# Side-chain swaps in a minibinder against an Aspergillus cyanovirin-N domain-containing protein

The target is a cyanovirin-N domain-containing protein from Aspergillus, or possibly one domain of it.

Target sequence: MNPKAVNAVLFALCVTRSVSATLFVNFTNYAAEDCAIRYGSSMLVPTYCVNIENFPIKSYGASVSSGECDDSSTSPVLNVFTEAGCNTGLFNTVALSTEPICINDETTVLSVSVACV

Starting minibinder sequence: QYPDFEELFPKELVEEVMEIVLDFVKKNPKYSYKEIAKLMTKKQREVFYYMFNINGDKPAFSLQPLQ

This is the structural model for those sequences.
């Protein structure tokens, strides 16, 4: 839910709580450097880990597609792991915005997740 | 080579597909993509197959809830 919806709620204080729209992050992996030659895409949400199943990847990109972090004091980041499961092997953490980023892969990435920090 | 799915499909349709996928995965940790696809309309399956590259032998991604 965006901030404009919160303004409408102020006329009915007891009806709605502050609820943010679900954060969706477009994650795409590529067969060549500089985000060329797409393999596949997923939408990332903060409660799920995405394991990468096709290889080799040479680059990956991400951007906030819609929504926002539930806690407004936090901001979205992409966590990049060298192991599956988004538990161990954290290699990089990258700030996200609606502006697309492209990262050339320096290592074998096996999982990614989005977090609000 | 292939354009990004956000250029091909309305954002709302993509979000619908992802909500179906995530809800099923949450409820069925040993899911299969065939099971998930049965819950979708033809239009939703088109998005799902494109994003996850499911038409081949090997999908591009697998998902699991964070612990």
């Amino acid at each position: 839910m965006n901030p404009k919806a919160v303004n409408a709620v102020l006329f009915a204080l007891c009806v709605t709580r502050s609820v943010s729209a679900t954060l969706f992050v477009n994650f795409t992996n590529y067969a060549a450097e500089d985000c060329a030659i797409r393999y596949g895409s997923s939408m990332l949400v903060p409660t799920y880990c995405v394991n990468i199943e096709n290889f080799p990847i040479k680059s990956y990109g991400a951007s906030v597609s819609s929504g926002e972090c539930d806690d407004s004091s936090t901001s979205p980041v992409l966590n990049v792991f060298t192991e599956a499961g988004c538990n161990t092997g954290l290699f990089n953490t990258v700030a996200l915005s609606t502006e697309p980023i492209c990262i050339n892969d320096e290592t074998t990435v096996l999982s990614v997740s989005v977090a609000c920090v | 080579q292939y354009p990004d799915f956000e250029e091909l499909f309305p954002k709302e349709l993509v979000e619908e597909v992802m909500e179906i996928v995530l809800d099923f995965v949450k409820k069925n940790p040993k899911y299969s993509y065939k099971e998930i696809a049965k819950l979708m309309t033809k239009k939703q399956r088109e998005v799902f197959y494109y994003m996850f590259n499911i038409n081949g032998d090997k999908p591009a991604f697998s998902l699991q809830p964070l612990q």

All structures and outcomes described here are computed: they reflect the predicted quality of the interface and rest on no experiment.

Step 1. The swap p.Pro65His alters a position in the binder's strand where proline rests against target Tyr48. The variant ranks higher than the starting design and becomes the reference. His65 keeps that contact and adds target Thr47, so the gain may come from a longer side chain covering more surface.

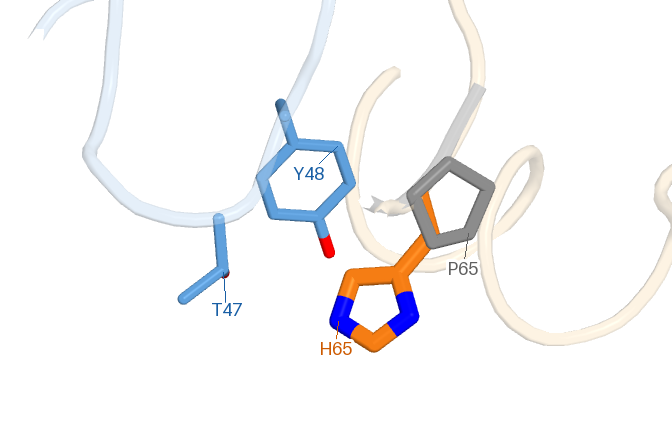
Close-up of p.Pro65His, with the old side chain in gray, the new one in orange, and target Thr47 and Tyr48 in blue. Each close-up shows one of several predicted models, with close polar atoms joined by dashes; the discussion ignores those that don't recur across predictions.

Step 2. In the binder's N-terminal loop, p.Asp4Ser replaces an aspartate that hydrogen-bonds to target Asn26. Predicted affinity is lower. Serine only grazes Asn26, probably because it is too short to hold the bond. Elsewhere, binder Ala60 meets target Tyr39 and binder His65 leaves target Thr47.

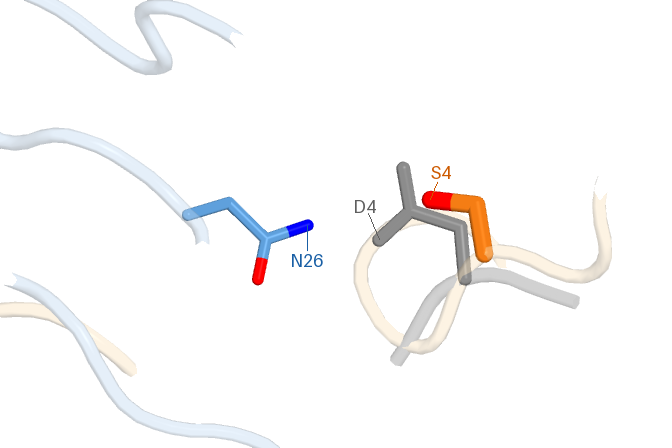
The swap p.Asp4Ser beside target Asn26.

Step 3. The strand takes p.Phe61Leu and p.Ser62Leu together. Binder Phe61 sits among target Phe27, Asn29, Gly40, Ser41, Ser42, Val50 and Ile52, while binder Ser62 pairs with the backbone of target Asn51 and hydrogen-bonds to Asn51 and Glu53. The variant ranks far lower. It cannot be placed reliably on the target, so there are no new contacts to interpret, and neither swap can be blamed alone.

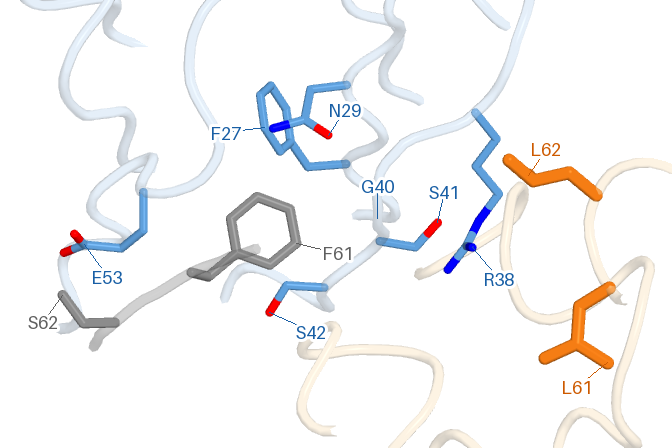
The p.Phe61Leu and p.Ser62Leu variant laid onto the reference pose, with target Phe27, Asn29, Ser41, Ser42 and Glu53.

Step 4. The swap p.Leu63Ile changes a strand residue that lies against target Val50. The ranking is essentially unchanged, and the reference keeps leucine. Isoleucine touches target Tyr48 as well as Val50, which suggests that either aliphatic shape serves and that an added contact need not be a gain.

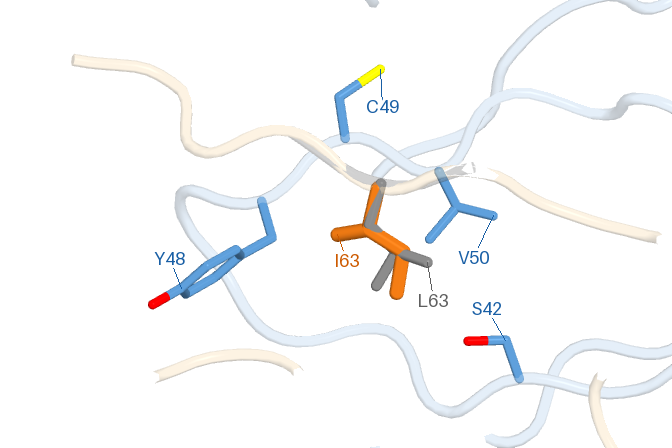
The swap p.Leu63Ile with target Ser42, Tyr48, Cys49 and Val50.

Step 5. In the binder's first helix, p.Lys11His replaces a lysine that hydrogen-bonds to the backbone of target Ser65. This is expected to hurt binding. Histidine instead bonds to and leans on target Ser66. The long, flexible lysine plausibly reaches a backbone partner that the shorter ring cannot.

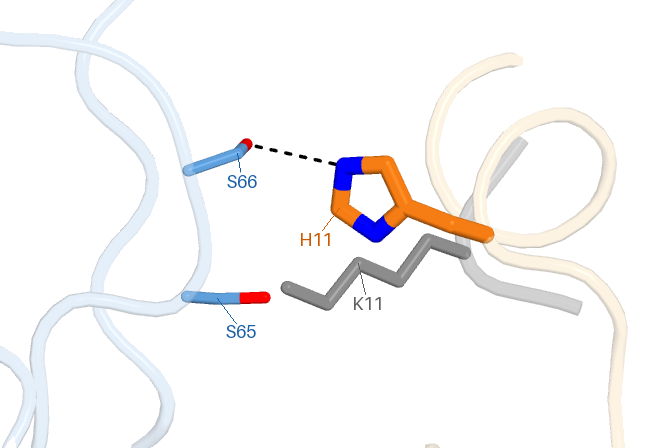
The swap p.Lys11His near target Ser65 and Ser66.

Step 6. With p.Phe61Trp, the strand exchanges the phenyl ring lodged among target Phe27, Asn29, Gly40 to Ser42, Val50 and Ile52. Predicted affinity is much lower. Tryptophan bonds to the backbone of target Ser41 and touches Ser42, Met43 and Val50, but gives up Phe27, Asn29, Gly40 and Ile52. Binder His65 also loses target Thr47. The indole seems too large to sit where the phenyl ring does.

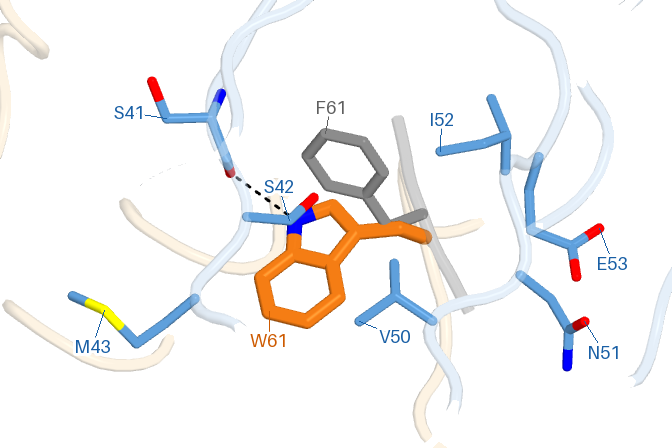
The swap p.Phe61Trp among target Ser41, Ser42, Met43, Val50 and Ile52.

Step 7. The swap p.Phe61Gln puts a flexible, polar side chain in the same pocket, between target Phe27 and Val50. The design ranks lower, though less severely than with tryptophan. Glutamine bonds to the target backbone at Phe27, Gly40 and Ser42 and to the Asn29 and Ser42 side chains, but no longer touches Ile52. Binder Phe52 gains target Ser42, while binder His65 loses target Thr47. The new bonds apparently do not repay the loss of a buried nonpolar ring.

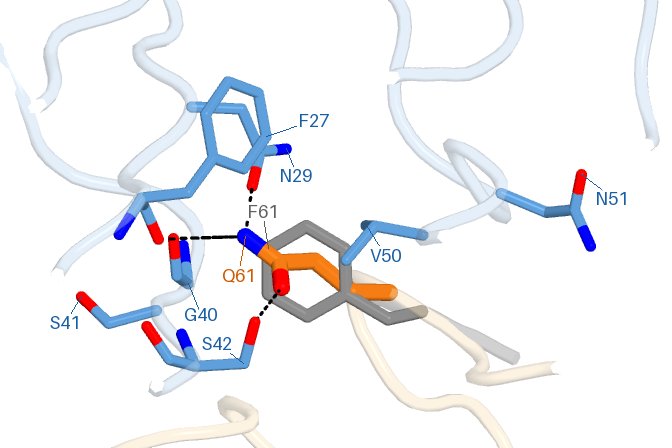
The swap p.Phe61Gln among target Phe27, Asn29, Gly40, Ser42 and Val50.

Step 8. The swap p.Asn53Ala trims a binder loop residue that only brushes target Tyr39. Predicted affinity is lower. Alanine makes similarly faint contact with target Tyr39 and Gly40, so the contacts do not explain the result. Asparagine may help shape the binder's own loop.

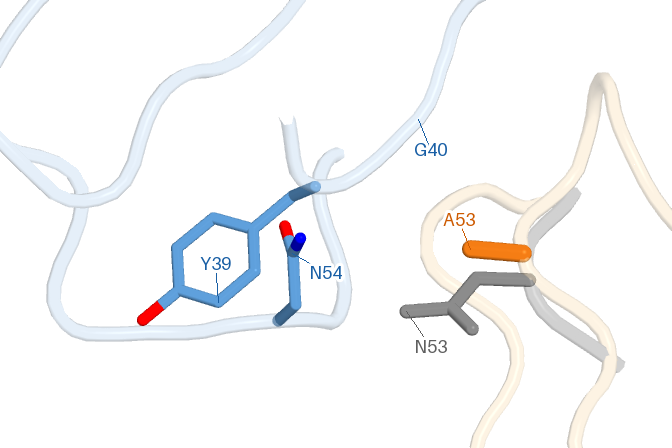
The swap p.Asn53Ala near target Tyr39, Gly40 and Asn54.

Step 9. Just before the binder's strand, p.Ala60Arg replaces an alanine whose backbone pairs with that of target Glu53. The variant ranks lower. The backbone bond survives, and arginine also lies against target Tyr39. Restraining a long, charged side chain may cost more than this contact returns.

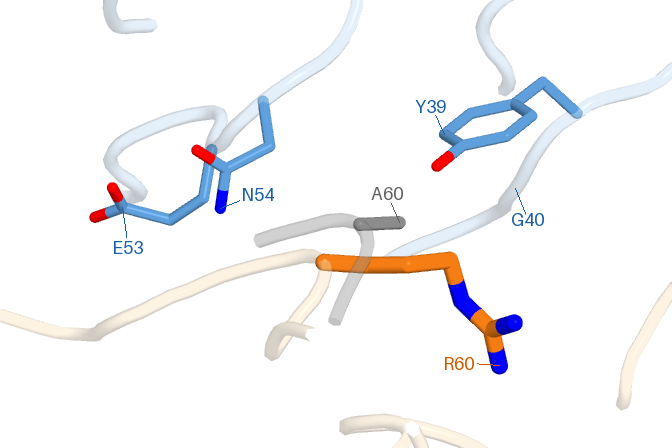
The swap p.Ala60Arg with target Tyr39, Gly40, Glu53 and Asn54.

Step 10. In the binder's third helix, p.Met51Gln replaces a methionine that touches target Ser41 and Ser42 and bonds through its backbone to Arg38 and Ser41. The swap is expected to hurt. Glutamine retains the backbone bonds and the Ser41 contact but loses Ser42, perhaps because an amide is harder to bury than a thioether.

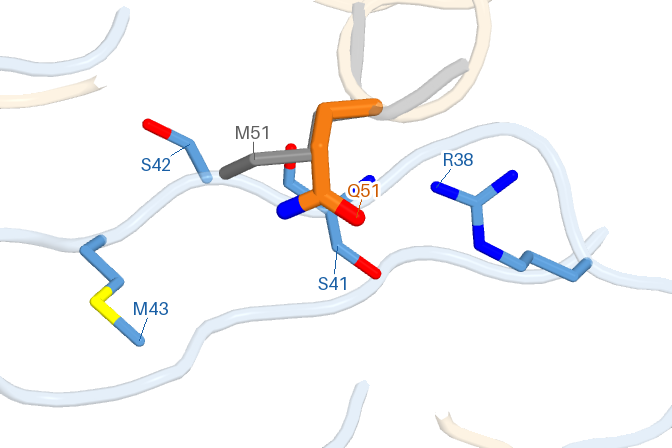
The swap p.Met51Gln beside target Arg38, Ser41, Ser42 and Met43.

Step 11. The swaps p.Lys58Glu and p.Leu66Phe fall in the loops flanking the strand. Binder Lys58 skims target Glu53, while binder Leu66 pairs with the backbone of target Thr47 and contacts Thr47, Tyr48 and Cys49. The pair ranks lower. Glu58 has no lasting contact, whereas Phe66 keeps the leucine's partners and adds target Cys86 and Ser113. Binder Glu15 also gains target Met43. Charge repulsion near target Glu53 could be responsible, but the effects of the swaps cannot be separated.

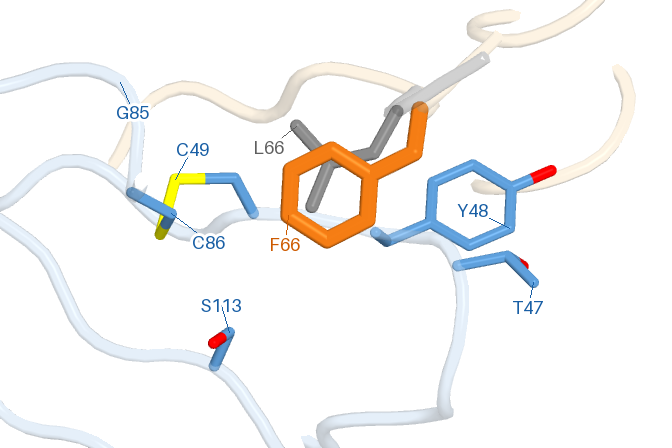
The swap p.Leu66Phe with target Thr47, Tyr48, Cys49, Cys86 and Ser113.

Step 12. Here p.Leu22Ile in the first helix accompanies p.Ser62Thr in the strand. Binder Leu22 rests on target Val45 and Tyr48, with a backbone bond to the latter, and binder Ser62 bonds to target Asn51 and Glu53. Predicted affinity is higher, and both swaps join p.Pro65His in the new reference. Ile22 preserves the leucine's contacts, and Thr62 loses only the side-chain bond to target Asn51. Binder Glu19 now bonds to target Thr22 and touches Phe24, and binder Leu63 meets target Tyr48. Threonine's preference for strands or a subtly reseated helix could explain the gain, but neither swap can claim it alone.

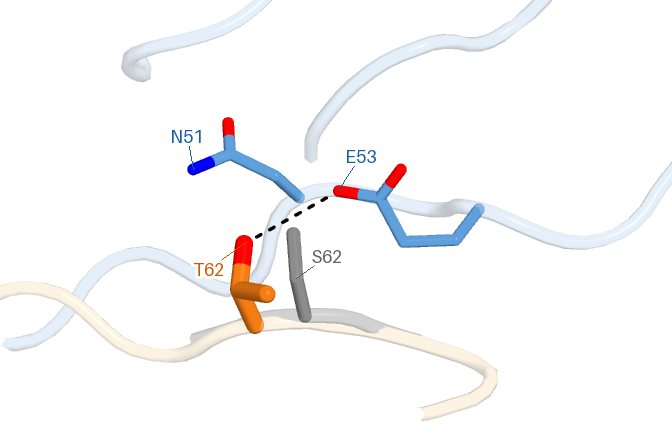
The swap p.Ser62Thr beside target Asn51 and Glu53.

Step 13. In the N-terminal loop, p.Phe5Tyr adds a hydroxyl to a binder ring that lies on target Ser41, Ser42 and Met43. The design ranks far lower than the new reference. Tyrosine bonds to target Asn26 but leaves Ser42, and binder Glu6 loses target Met43. Accommodating the hydroxyl probably shifts the loop away from its better packing.

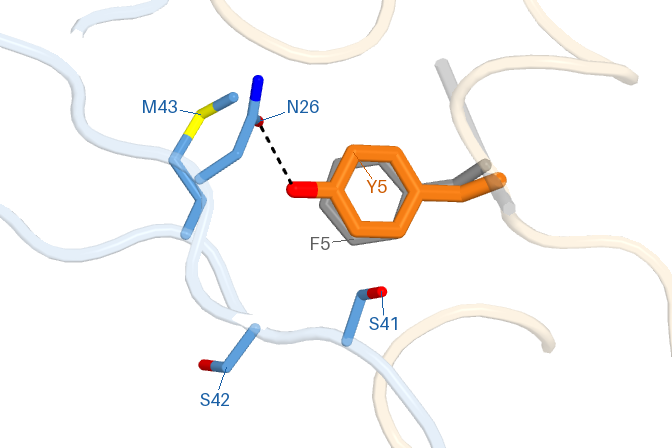
The swap p.Phe5Tyr with target Asn26, Ser41, Ser42 and Met43.

Step 14. This step combines p.Phe5Tyr with p.Phe61Tyr. In the reference, both binder rings touch target Ser41 and Ser42, the former also reaching Met43 and the latter Val50 and Ile52. Predicted affinity is much lower. Tyr5 bonds to target Asn26, and Tyr61 to target Asn29 and the Gly40 and Ser41 backbone, while binder Glu6 again loses target Met43. Since p.Phe5Tyr alone causes a large drop, the share of p.Phe61Tyr cannot be read from this pair.

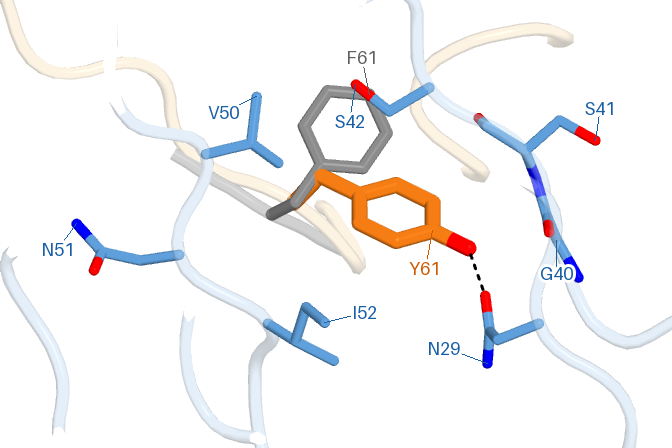
The p.Phe61Tyr swap of the pair, among target Asn29, Gly40, Ser41, Val50 and Ile52.

Step 15. The swap p.Phe61Tyr now comes alone, at the ring held by target Ser41, Ser42, Val50 and Ile52. It is expected to hurt binding greatly. Tyrosine keeps those neighbors, adds target Gly40 and Phe55, and forms the same bonds as in step 14. However, binder Asp4 loses its bonds to target Asn26 and Ser41, and binder Glu6 leaves target Met43. Fitting a hydroxyl into this pocket appears to unsettle the N-terminal loop, which shares target Ser41 with it.

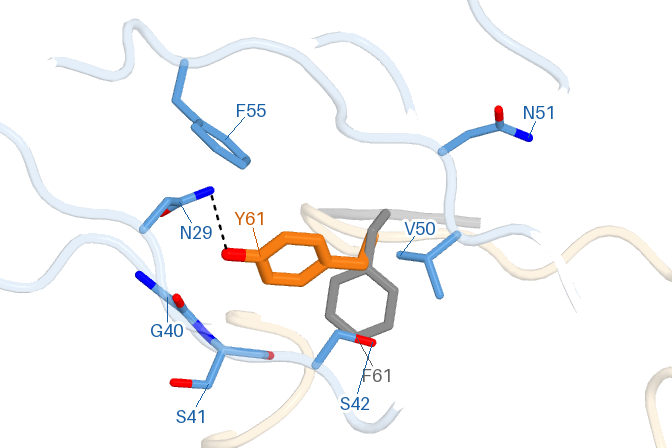
The single swap p.Phe61Tyr among target Asn29, Gly40, Ser41, Val50 and Phe55.

Step 16. In the first helix, p.Ile22Tyr replaces the isoleucine lying against target Val45 and Tyr48. The variant ranks far lower. Tyrosine retains both, reaches target Met43 and bonds to its backbone. Binder Phe5, Val14 and Lys26 gain target Asn26, Met43 and Tyr48, respectively, yet binder Asp4 loses its hydrogen bonds and Phe5 leaves target Ser42. The bulky ring may shift the helix at the expense of the N-terminal loop.

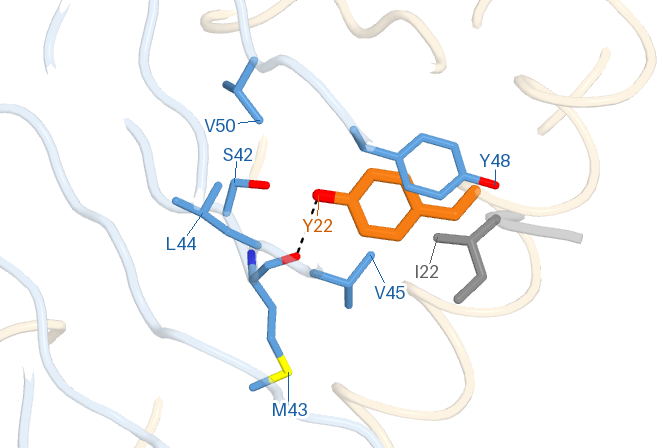
The swap p.Ile22Tyr with target Met43, Val45 and Tyr48.

Step 17. The swap p.Asp4Ser returns on the current reference, where the aspartate bonds to target Asn26 and Ser41 and lies against Arg38. Predicted affinity is much lower, a steeper fall than in step 2. No dependable placement of the binder emerges, so the serine's contacts are unknown. A short, neutral side chain presumably sacrifices the bonds and any attraction to the arginine.

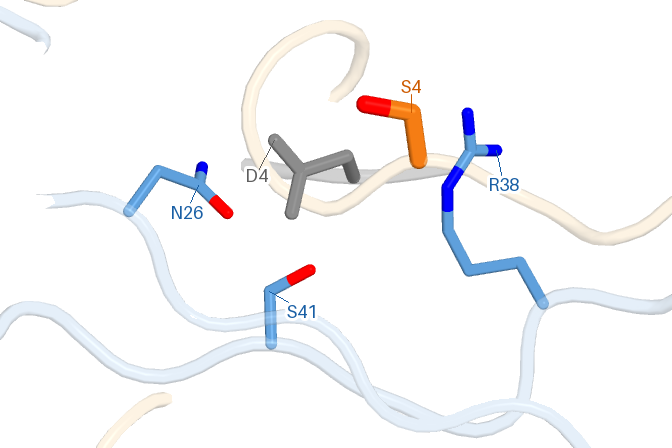
The p.Asp4Ser variant laid onto the reference pose, with target Asn26, Arg38 and Ser41.

Step 18. The adjacent swaps p.Asp4Ser and p.Phe5Tyr alter loop residues that together cover target Asn26, Arg38 and Ser41 to Met43. The combination ranks far lower. Ser4 keeps only the contact with target Arg38, while Tyr5 retains the ring's packing and bonds to target Asn26 and the Ser42 backbone. Binder Glu6 loses target Met43 and Ser65. The tyrosine's bonds seem to be no substitute for those of the aspartate.

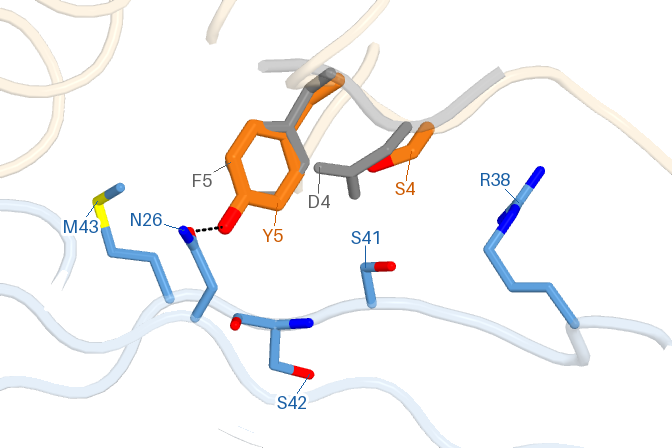
The swaps p.Phe5Tyr and p.Asp4Ser with target Asn26, Arg38, Ser41, Ser42 and Met43.

Step 19. Pairing p.Asp4Ser with p.Phe61Tyr changes both the aspartate bonded to target Asn26 and Ser41 and the ring seated by target Val50 and Ile52. Together they are expected to hurt severely. Ser4 scarcely reaches target Arg38, Tyr61 bonds to target Asn29 and the Ser41 backbone, and binder Glu6 loses target Met43. Each swap is costly alone, and neither appears to offset the other.

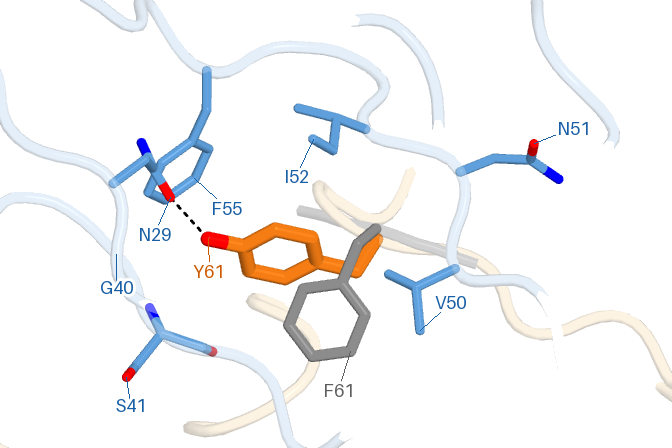
The p.Phe61Tyr swap of this pair, among target Asn29, Gly40, Ser41, Val50 and Ile52.

The best design overall is the reference from step 12, carrying p.Leu22Ile, p.Ser62Thr and p.Pro65His. It ranks far higher than the starting design, and its interface is predicted with confidence.

Final sequence: QYPDFEELFPKELVEEVMEIVIDFVKKNPKYSYKEIAKLMTKKQREVFYYMFNINGDKPAFTLQHLQ

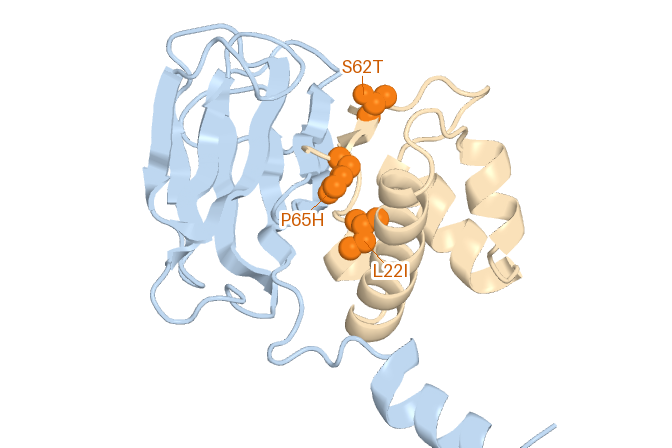
The whole final complex, with the target in pale blue, the binder in pale orange, and the side chains that differ from the start as orange spheres.

The predictions favor a binder whose residues 60 to 66 pair, backbone to backbone, with target Glu53, Asn51, Cys49 and Thr47. Within this segment, position 61 calls for phenylalanine, since larger and more polar replacements rank lower. Alanine is preferred to arginine at 60 and histidine to proline at 65, while 63 accepts leucine or isoleucine. A small hydroxyl side chain at 62 and an aliphatic one at 22, facing target Val45 and Tyr48, suit the site, with threonine and isoleucine favored as a pair.

At the binder's N-terminal end, the predictions favor aspartate at 4 for its bonds to target Asn26 and Ser41, phenylalanine at 5 against target Ser41 to Met43, and lysine at 11 to reach the backbone of target Ser65. Binder Met51 and Asn53 are best retained, although neither is prominent in the final interface. The swaps most to be avoided are serine at 4, tyrosine at 5, 22 or 61, and tryptophan at 61. Each of these aromatic swaps adds hydrogen bonding yet ranks far lower, which suggests that this target rewards closely fitting nonpolar side chains and an undisturbed N-terminal loop more than extra polar contacts.